# Fitting a nanobody to a deaminase surface

A protein surface built mostly from loops poses an awkward chemical problem. This one mixes charged, aromatic and aliphatic side chains with exposed backbone, so a binder has to bury nonpolar groups while leaving polar ones with partners or access to water. It belongs to a CMP/dCMP-type deaminase domain-containing protein from Candidatus Buchananbacteria, and the sequence shown may be a single domain of that protein.

Target sequence: MKKREKTEHPSWEETFMQLAVDSSLRSHCEYVCVGAVIANAEKGHEMVLTTGYNGPPRSIAHCDEVGCSRRDQKGSKIPGRLCVGAHAEINSIANAAKAGIIIDGGALFVTLSPCFECAKHIINSGIKEVVYLRLYSDIFPDKKKEEEMAIELLRQAGRNCRLFKGKVRFETKPE

Starting nanobody: EVQLVESGGGVVQPGGSLRLSCVASRIIVSRAIMAWYRQTPGNQRDWLATIFRNGRTDYADSVKGRFTVSRDNAKNTVYLQMNSLRPEDTALYYCRDIWRGYWGQGTLVTVSS

This is the structural model for those sequences.
Amino acid sequence: MKKREKTEHPSWEETFMQLAVDSSLRSHCEYVCVGAVIANAEKGHEMVLTTGYNGPPRSIAHCDEVGCSRRDQKGSKIPGRLCVGAHAEINSIANAAKAGIIIDGGALFVTLSPCFECAKHIINSGIKEVVYLRLYSDIFPDKKKEEEMAIELLRQAGRNCRLFKGKVRFETKPE
Amino acid sequence: EVQLVESGGGVVQPGGSLRLSCVASRIIVSRAIMAWYRQTPGNQRDWLATIFRNGRTDYADSVKGRFTVSRDNAKNTVYLQMNSLRPEDTALYYCRDIWRGYWGQGTLVTVSS
């Protein structure tokens, strides 16, 4: 008979999502901060493979220094302007490629549901599962149709895409 | 625990104004993405307005020009100024920390003659 209680630990899924949340804190975007972790989530072999967060490519000025490339000085969107920030999902894939890290068969933990363009790259990188903390349309409701298309594309490609149901912690002030 | 407490709801005549307040505890509103939503019975919560960390704002078309979101960082409070109120603005109004996912309890606004 076991005589001592087991210490409570977060699940691996909670650990990976917490790392994605923490990675999002690196983002300089004034409108949305996204973090991503690609992990080996195979039972018995769990480990972080790579991380990413959204932001301009290396050597390009940060958005909180020079302002959003898609918005004027009043914050209104400028038609036809493109965001200079790369997405967290894509940055995590690019970081793996740069470091020579195999991510085929891995799981992507991301703080917001992926957009349609990211879904294509997630599929082709061999990622088998996408776990998102929140829907992108919760912040930007006008993106709901694109979000639905992205999730459906992942499903059509046989990728498991689901809402995270565990607990994460966010930065708070002490009591 | 994180708490968002809305206040300022009430009964007002069409064309009238109200200011809602959302006092936050244990989060810093100037470092958050704060938003206002509303809900009528049997429906989803509808997004109305967002104030971003840098102070910039965004609005749903249905309230643009009538509603203004703002904040007072010293009081850790977010406001929703509602002008030119209409009967269809009758709803339960919620404050939300969008990124962290926290909701307030809601404050009722009724617009009727």

All structures and binding effects described here are computed, not measured. Residues are numbered sequentially along each chain, without an antibody numbering scheme. Each variant is compared with the parent sequence, meaning the best design so far. The first parent is the starting nanobody, which the modelling cannot place reliably on the target.

## 1. Arginine 53 to glutamine

Changing arginine 53 to glutamine in the binder's CDR2 loop lowers predicted affinity. Glutamine can still form hydrogen bonds, but it is shorter and uncharged. Neither sequence has a dependable binding geometry, so the decline cannot be traced to a contact. Arg53 stays.

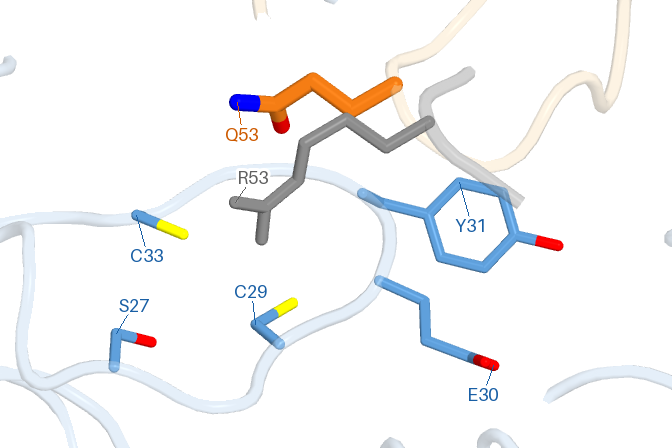
Arginine 53 to glutamine near target Cys29, Glu30 and Tyr31, with the old side chain in gray, the new one in orange and target residues in blue. The close-ups each come from a single predicted structure, whose polar contacts are dashed; only those that persist from model to model count as bonds in the text.

## 2. Arginine 56 to glycine and arginine 100 to glutamate

With arginine 56 to glycine in CDR2 and arginine 100 to glutamate in CDR3, computed binding is about unchanged. The pair makes the binder considerably less positive, yet its placement remains uncertain. The substitutions could be individually neutral or could cancel, and neither is kept.

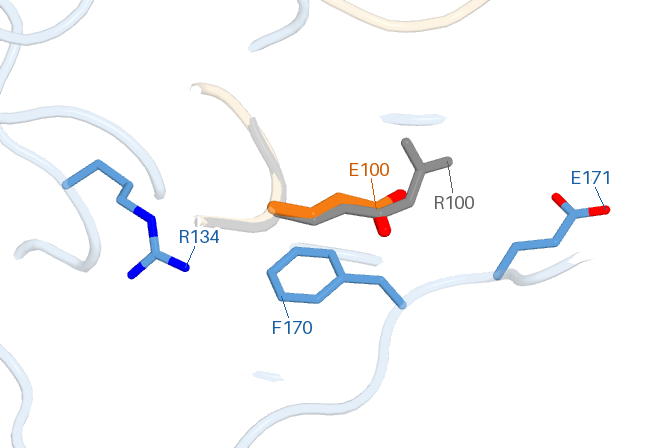
Arginine 100 to glutamate, shown with target Arg134, Phe170 and Glu171.

## 3. Tryptophan 99 to phenylalanine

The variant with tryptophan 99 to phenylalanine in CDR3 outperforms the parent sequence in silico. A well-defined complex now appears. The binder's Phe99 nestles against target Thr111, Leu133 and Phe170, and a backbone hydrogen bond links it to target Arg134. This largely nonpolar patch plausibly accommodates a compact phenyl ring better than tryptophan's bulkier indole. Phe99 is carried forward.

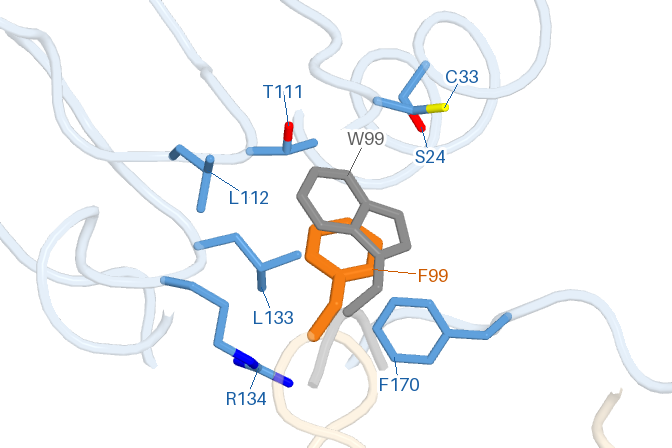
Tryptophan 99 to phenylalanine among target Thr111, Leu133, Arg134 and Phe170.

## 4. Arginine 53 to leucine and asparagine 54 to leucine

Two CDR2 substitutions, arginine 53 to leucine and asparagine 54 to leucine, together weaken the modelled interaction. In the parent sequence, binder Arg53 hydrogen-bonds to the backbone of target Cys29, while Asn54 rests against target Glu30 and Tyr31. Both leucines contact Glu30 and Tyr31, and Leu54 adds a backbone-to-backbone hydrogen bond with Glu30, but the Cys29 bond is gone.

Two greasy side chains may suit this partly polar loop poorly, although their separate effects are unknown. The pair is discarded.

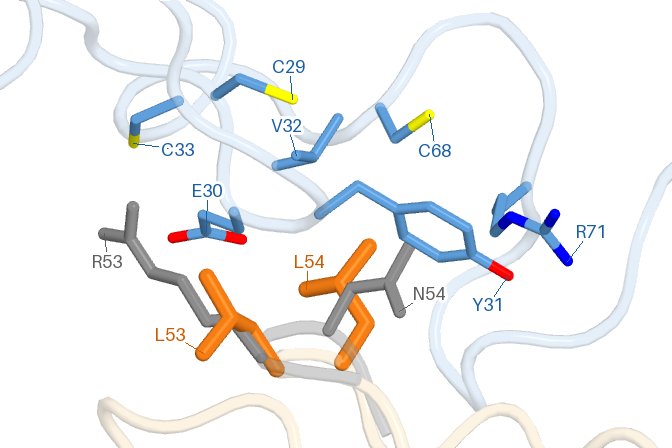
Arginine 53 and asparagine 54, each changed to leucine, beside target Cys29, Glu30 and Tyr31.

## 5. Isoleucine 33 to methionine

Predicted affinity is far lower when CDR1 takes the substitution isoleucine 33 to methionine. The binder's Ile33 lies against target Val32 and Ile139, whereas the methionine variant has no reliable position on the target. Both side chains are hydrophobic, which suggests that shape matters here: isoleucine is compact and branched near the backbone, while methionine is long and flexible. Ile33 is retained.

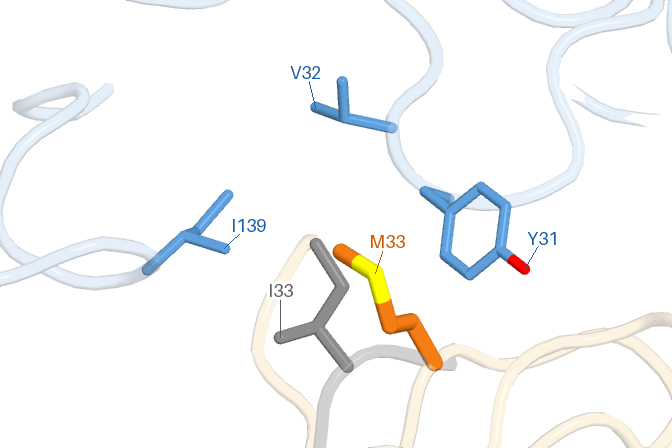
Isoleucine 33 to methionine, with target Tyr31, Val32 and Ile139.

## 6. Glycine 101 to leucine

Substituting glycine 101 to leucine in CDR3 sends computed binding down. Gly101 only grazes target Arg134, while Leu101 lies against it, and binder Phe99 gains contact with the same arginine. These added contacts do not explain the decline, a reminder that touching more of the target need not help. The parent sequence keeps its glycine.

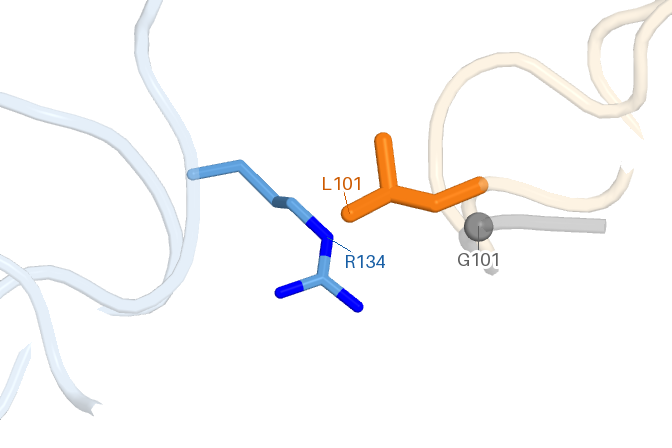
Glycine 101 to leucine next to target Arg134.

## 7. Phenylalanine 99 to proline

After phenylalanine 99 to proline in CDR3, the modelled interaction gets much weaker. The complex is no longer well defined. Proline has no aromatic ring to cover target Thr111, Leu133 and Phe170. It also restricts the backbone and lacks an amide hydrogen, which could disrupt the bond to target Arg134. Phe99 remains.

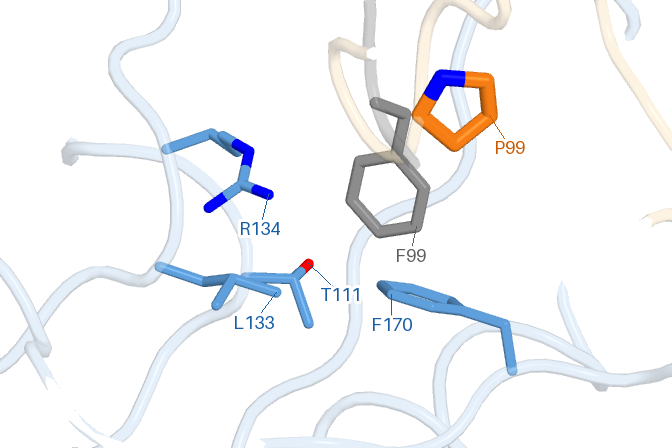
Phenylalanine 99 to proline, shown with target Thr111, Leu133, Arg134 and Phe170.

## 8. Isoleucine 33 to proline and glycine 101 to leucine

Combining isoleucine 33 to proline in CDR1 with glycine 101 to leucine in CDR3 gives a variant that underperforms badly in silico. Its position on the target becomes uncertain. Leu101 alone caused a smaller decline and preserved the complex, so proline probably adds to the damage, perhaps by bending the backbone and giving up Ile33's fit against target Val32 and Ile139. Neither substitution is adopted.

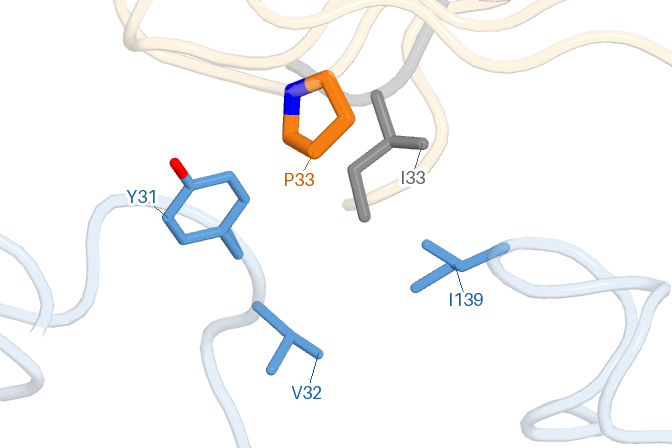
Isoleucine 33 to proline near target Tyr31, Val32 and Ile139.

## 9. Isoleucine 33 to leucine and arginine 53 to valine

For isoleucine 33 to leucine in CDR1, paired with arginine 53 to valine in CDR2, predicted affinity falls steeply. No dependable binding geometry emerges. Leucine matches isoleucine in size but branches farther out, which may spoil the fit to target Val32 and Ile139. Valine's side chain cannot hydrogen-bond to target Cys29 as arginine's does. Either change could be responsible, and the parent sequence stands.

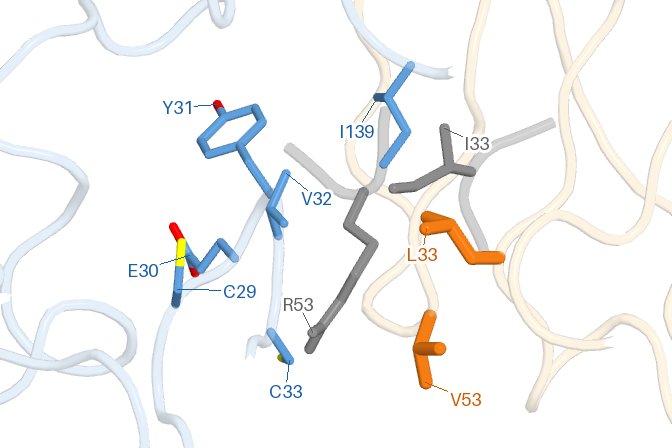
Isoleucine 33 to leucine and arginine 53 to valine, with target Cys29, Val32 and Ile139.

## 10. Asparagine 54 to glycine

Asparagine 54 to glycine in CDR2 leaves the modelled interaction about as strong as before. Asparagine's contacts with target Glu30 and Tyr31 give way to a hydrogen bond between the backbones of Gly54 and Glu30. Elsewhere, binder Arg53 meets target Cys33, and Phe99 meets target Arg134. Gains and losses may balance, suggesting that the asparagine side chain is dispensable. With no clear advantage, the glycine is not carried forward.

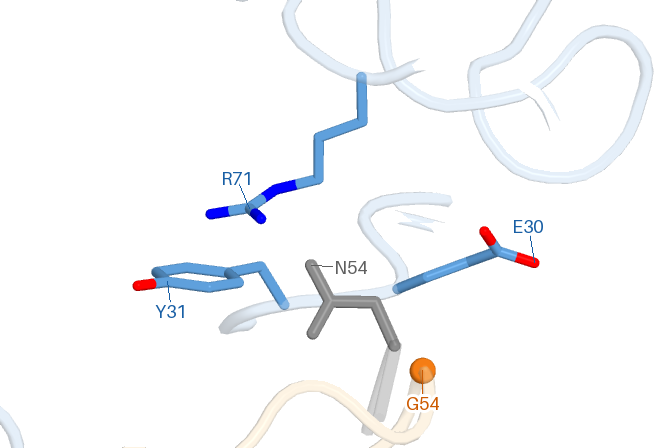
Asparagine 54 to glycine beside target Glu30, Tyr31 and Arg71.

## 11. Arginine 100 to isoleucine and glycine 101 to arginine

When arginine 100 to isoleucine and glycine 101 to arginine enter CDR3 together, computed binding goes sharply down. In the parent sequence, Arg100 leans on target Phe170 and Gly101 brushes target Arg134, but the variant cannot be placed with confidence. Arginine's long chain and flat, charged tip can suit an aromatic neighbor, and shifting that charge to position 101 could bring repulsion from Arg134. Neither explanation is tested separately, and both substitutions are dropped.

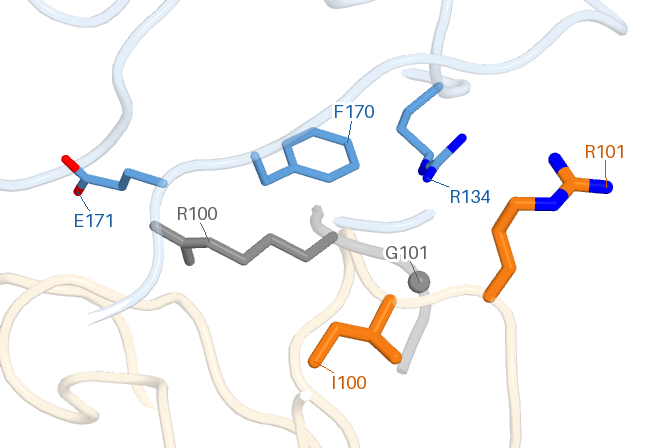
Arginine 100 to isoleucine and glycine 101 to arginine, with the variant laid onto the parent's pose near target Arg134, Phe170 and Glu171.

## 12. Arginine 56 to serine and glycine 101 to glutamine

Pairing arginine 56 to serine in CDR2 with glycine 101 to glutamine in CDR3 raises predicted affinity. Binder Arg56 hydrogen-bonds to target Tyr31 and contacts both Tyr31 and Arg71, but its positive charge sits close to those of target Arg71 and Lys77. Ser56 keeps contact with Tyr31 without that charge. Gln101 settles against target Arg134, as does Phe99, while Arg53 loses its bond to target Cys29.

Relief of repulsion may help, and polar glutamine may suit Arg134 better than leucine did. Neither substitution can take sole credit, and both join the parent sequence.

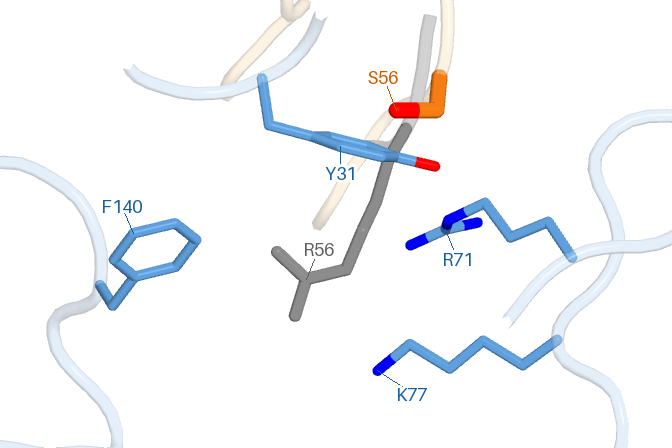
Arginine 56 to serine, shown with target Tyr31, Arg71 and Lys77.

## 13. Serine 56 to phenylalanine

The CDR2 variant serine 56 to phenylalanine performs on a par with the parent sequence in silico. Where serine touches only target Tyr31, the ring also reaches Arg71 and Gly75, and binder Arg53 regains its bond to target Cys29. Since these extra contacts bring no clear benefit, position 56 appears to tolerate uncharged side chains of quite different sizes. Ser56 stays.

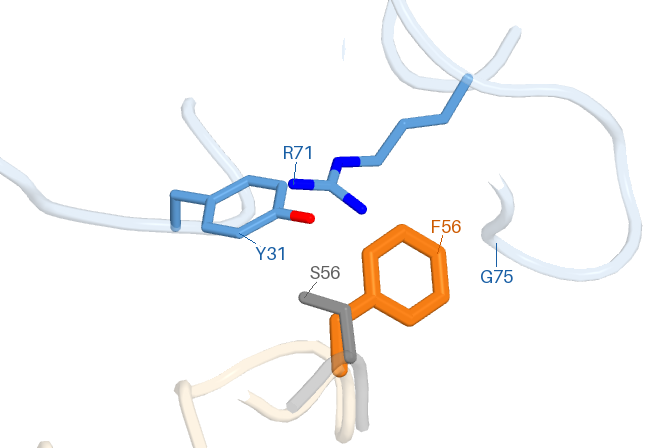
Serine 56 to phenylalanine near target Tyr31, Arg71 and Gly75.

## 14. Phenylalanine 52 to aspartate

Changing phenylalanine 52 to aspartate in CDR2 greatly weakens the modelled interaction. Binder Phe52 sits against the rings of target Tyr31 and Phe140, whereas the aspartate variant finds no settled position. A short, charged side chain probably cannot replace that aromatic packing and would be costly to bury. Phe52 is kept.

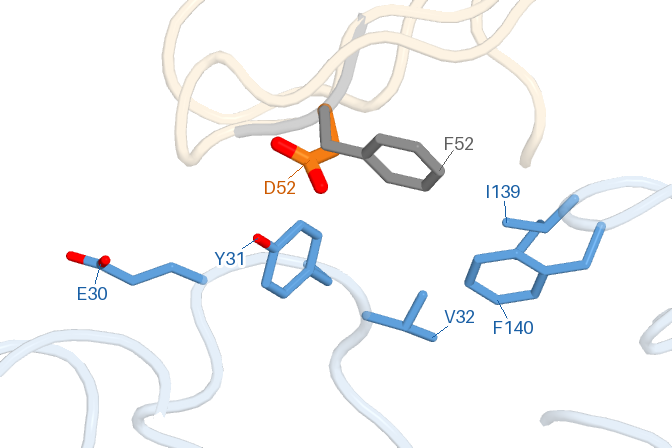
Phenylalanine 52 to aspartate, with the variant laid onto the parent's pose beside target Tyr31, Val32 and Phe140.

## 15. Isoleucine 98 to serine

With isoleucine 98 to serine in CDR3, predicted affinity is far higher. Binder Ile98 presses against the helical target residues Asp138 and Ile139, which Ser98 only skims. Meanwhile, Phe99 reaches target Ile139, Phe52 reaches target Val32, and Arg53 recovers its bond to the Cys29 backbone, although Ser56 loses touch with Tyr31.

One reading is that isoleucine's bulk holds the surfaces apart and crowds a charged aspartate, so a small polar residue lets the aromatic side chains seat more fully. Ser98 is carried forward.

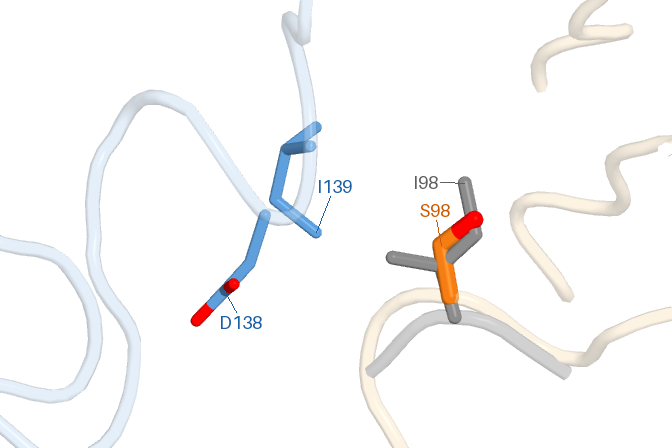
Isoleucine 98 to serine next to target Asp138 and Ile139.

## What the predictions favor at this site

The best design overall carries arginine 56 to serine, isoleucine 98 to serine, tryptophan 99 to phenylalanine and glycine 101 to glutamine. Its predicted affinity is far higher than that of the starting nanobody, and its interface is modelled with confidence.

Final nanobody: EVQLVESGGGVVQPGGSLRLSCVASRIIVSRAIMAWYRQTPGNQRDWLATIFRNGSTDYADSVKGRFTVSRDNAKNTVYLQMNSLRPEDTALYYCRDSFRQYWGQGTLVTVSS

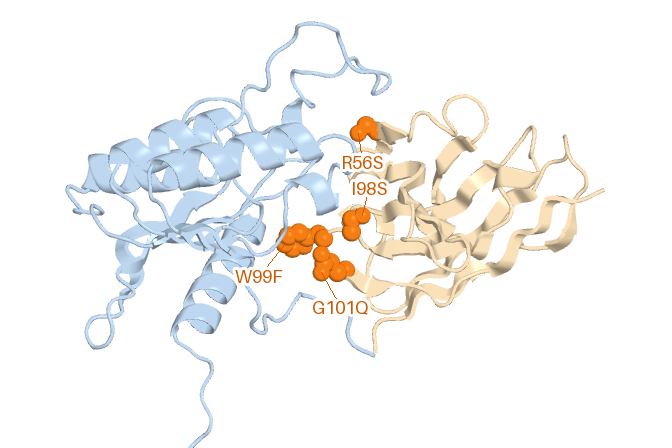
The whole final complex, with the target in pale blue, the binder in pale orange and side chains that differ from the start as orange spheres.

The predictions favor a binder with a closely fitted hydrophobic core. Phe99 covers target Thr111, Leu133, Ile139 and Phe170 and makes a backbone hydrogen bond with Arg134. Phe52 meets target Tyr31, Val32 and Phe140, while the branched Ile33 fits against Val32 and Ile139. Beside this core, position 98 does best with a small polar side chain.

Around the rim, the favored design keeps Arg53 bonded to the target's Cys29 backbone and Arg100 against Phe170. Position 54 bonds to target Glu30 through its backbone and tolerates glycine. An uncharged residue at 56 and glutamine at 101 are favored as a pair. Binder Arg26 also forms a salt bridge with target Glu175 and a backbone bond with Lys173, Ile28 touches Lys173, and framework Trp47 meets Pro141 and Asp142, though no variant tests these three positions.

The predictions argue against tryptophan or proline at 99, aspartate at 52, isoleucine's bulk at 98, leucine at 101, and replacing Ile33 or Arg53. More tentatively, they discourage placing positive charge beside target Arg71, Lys77 or Arg134.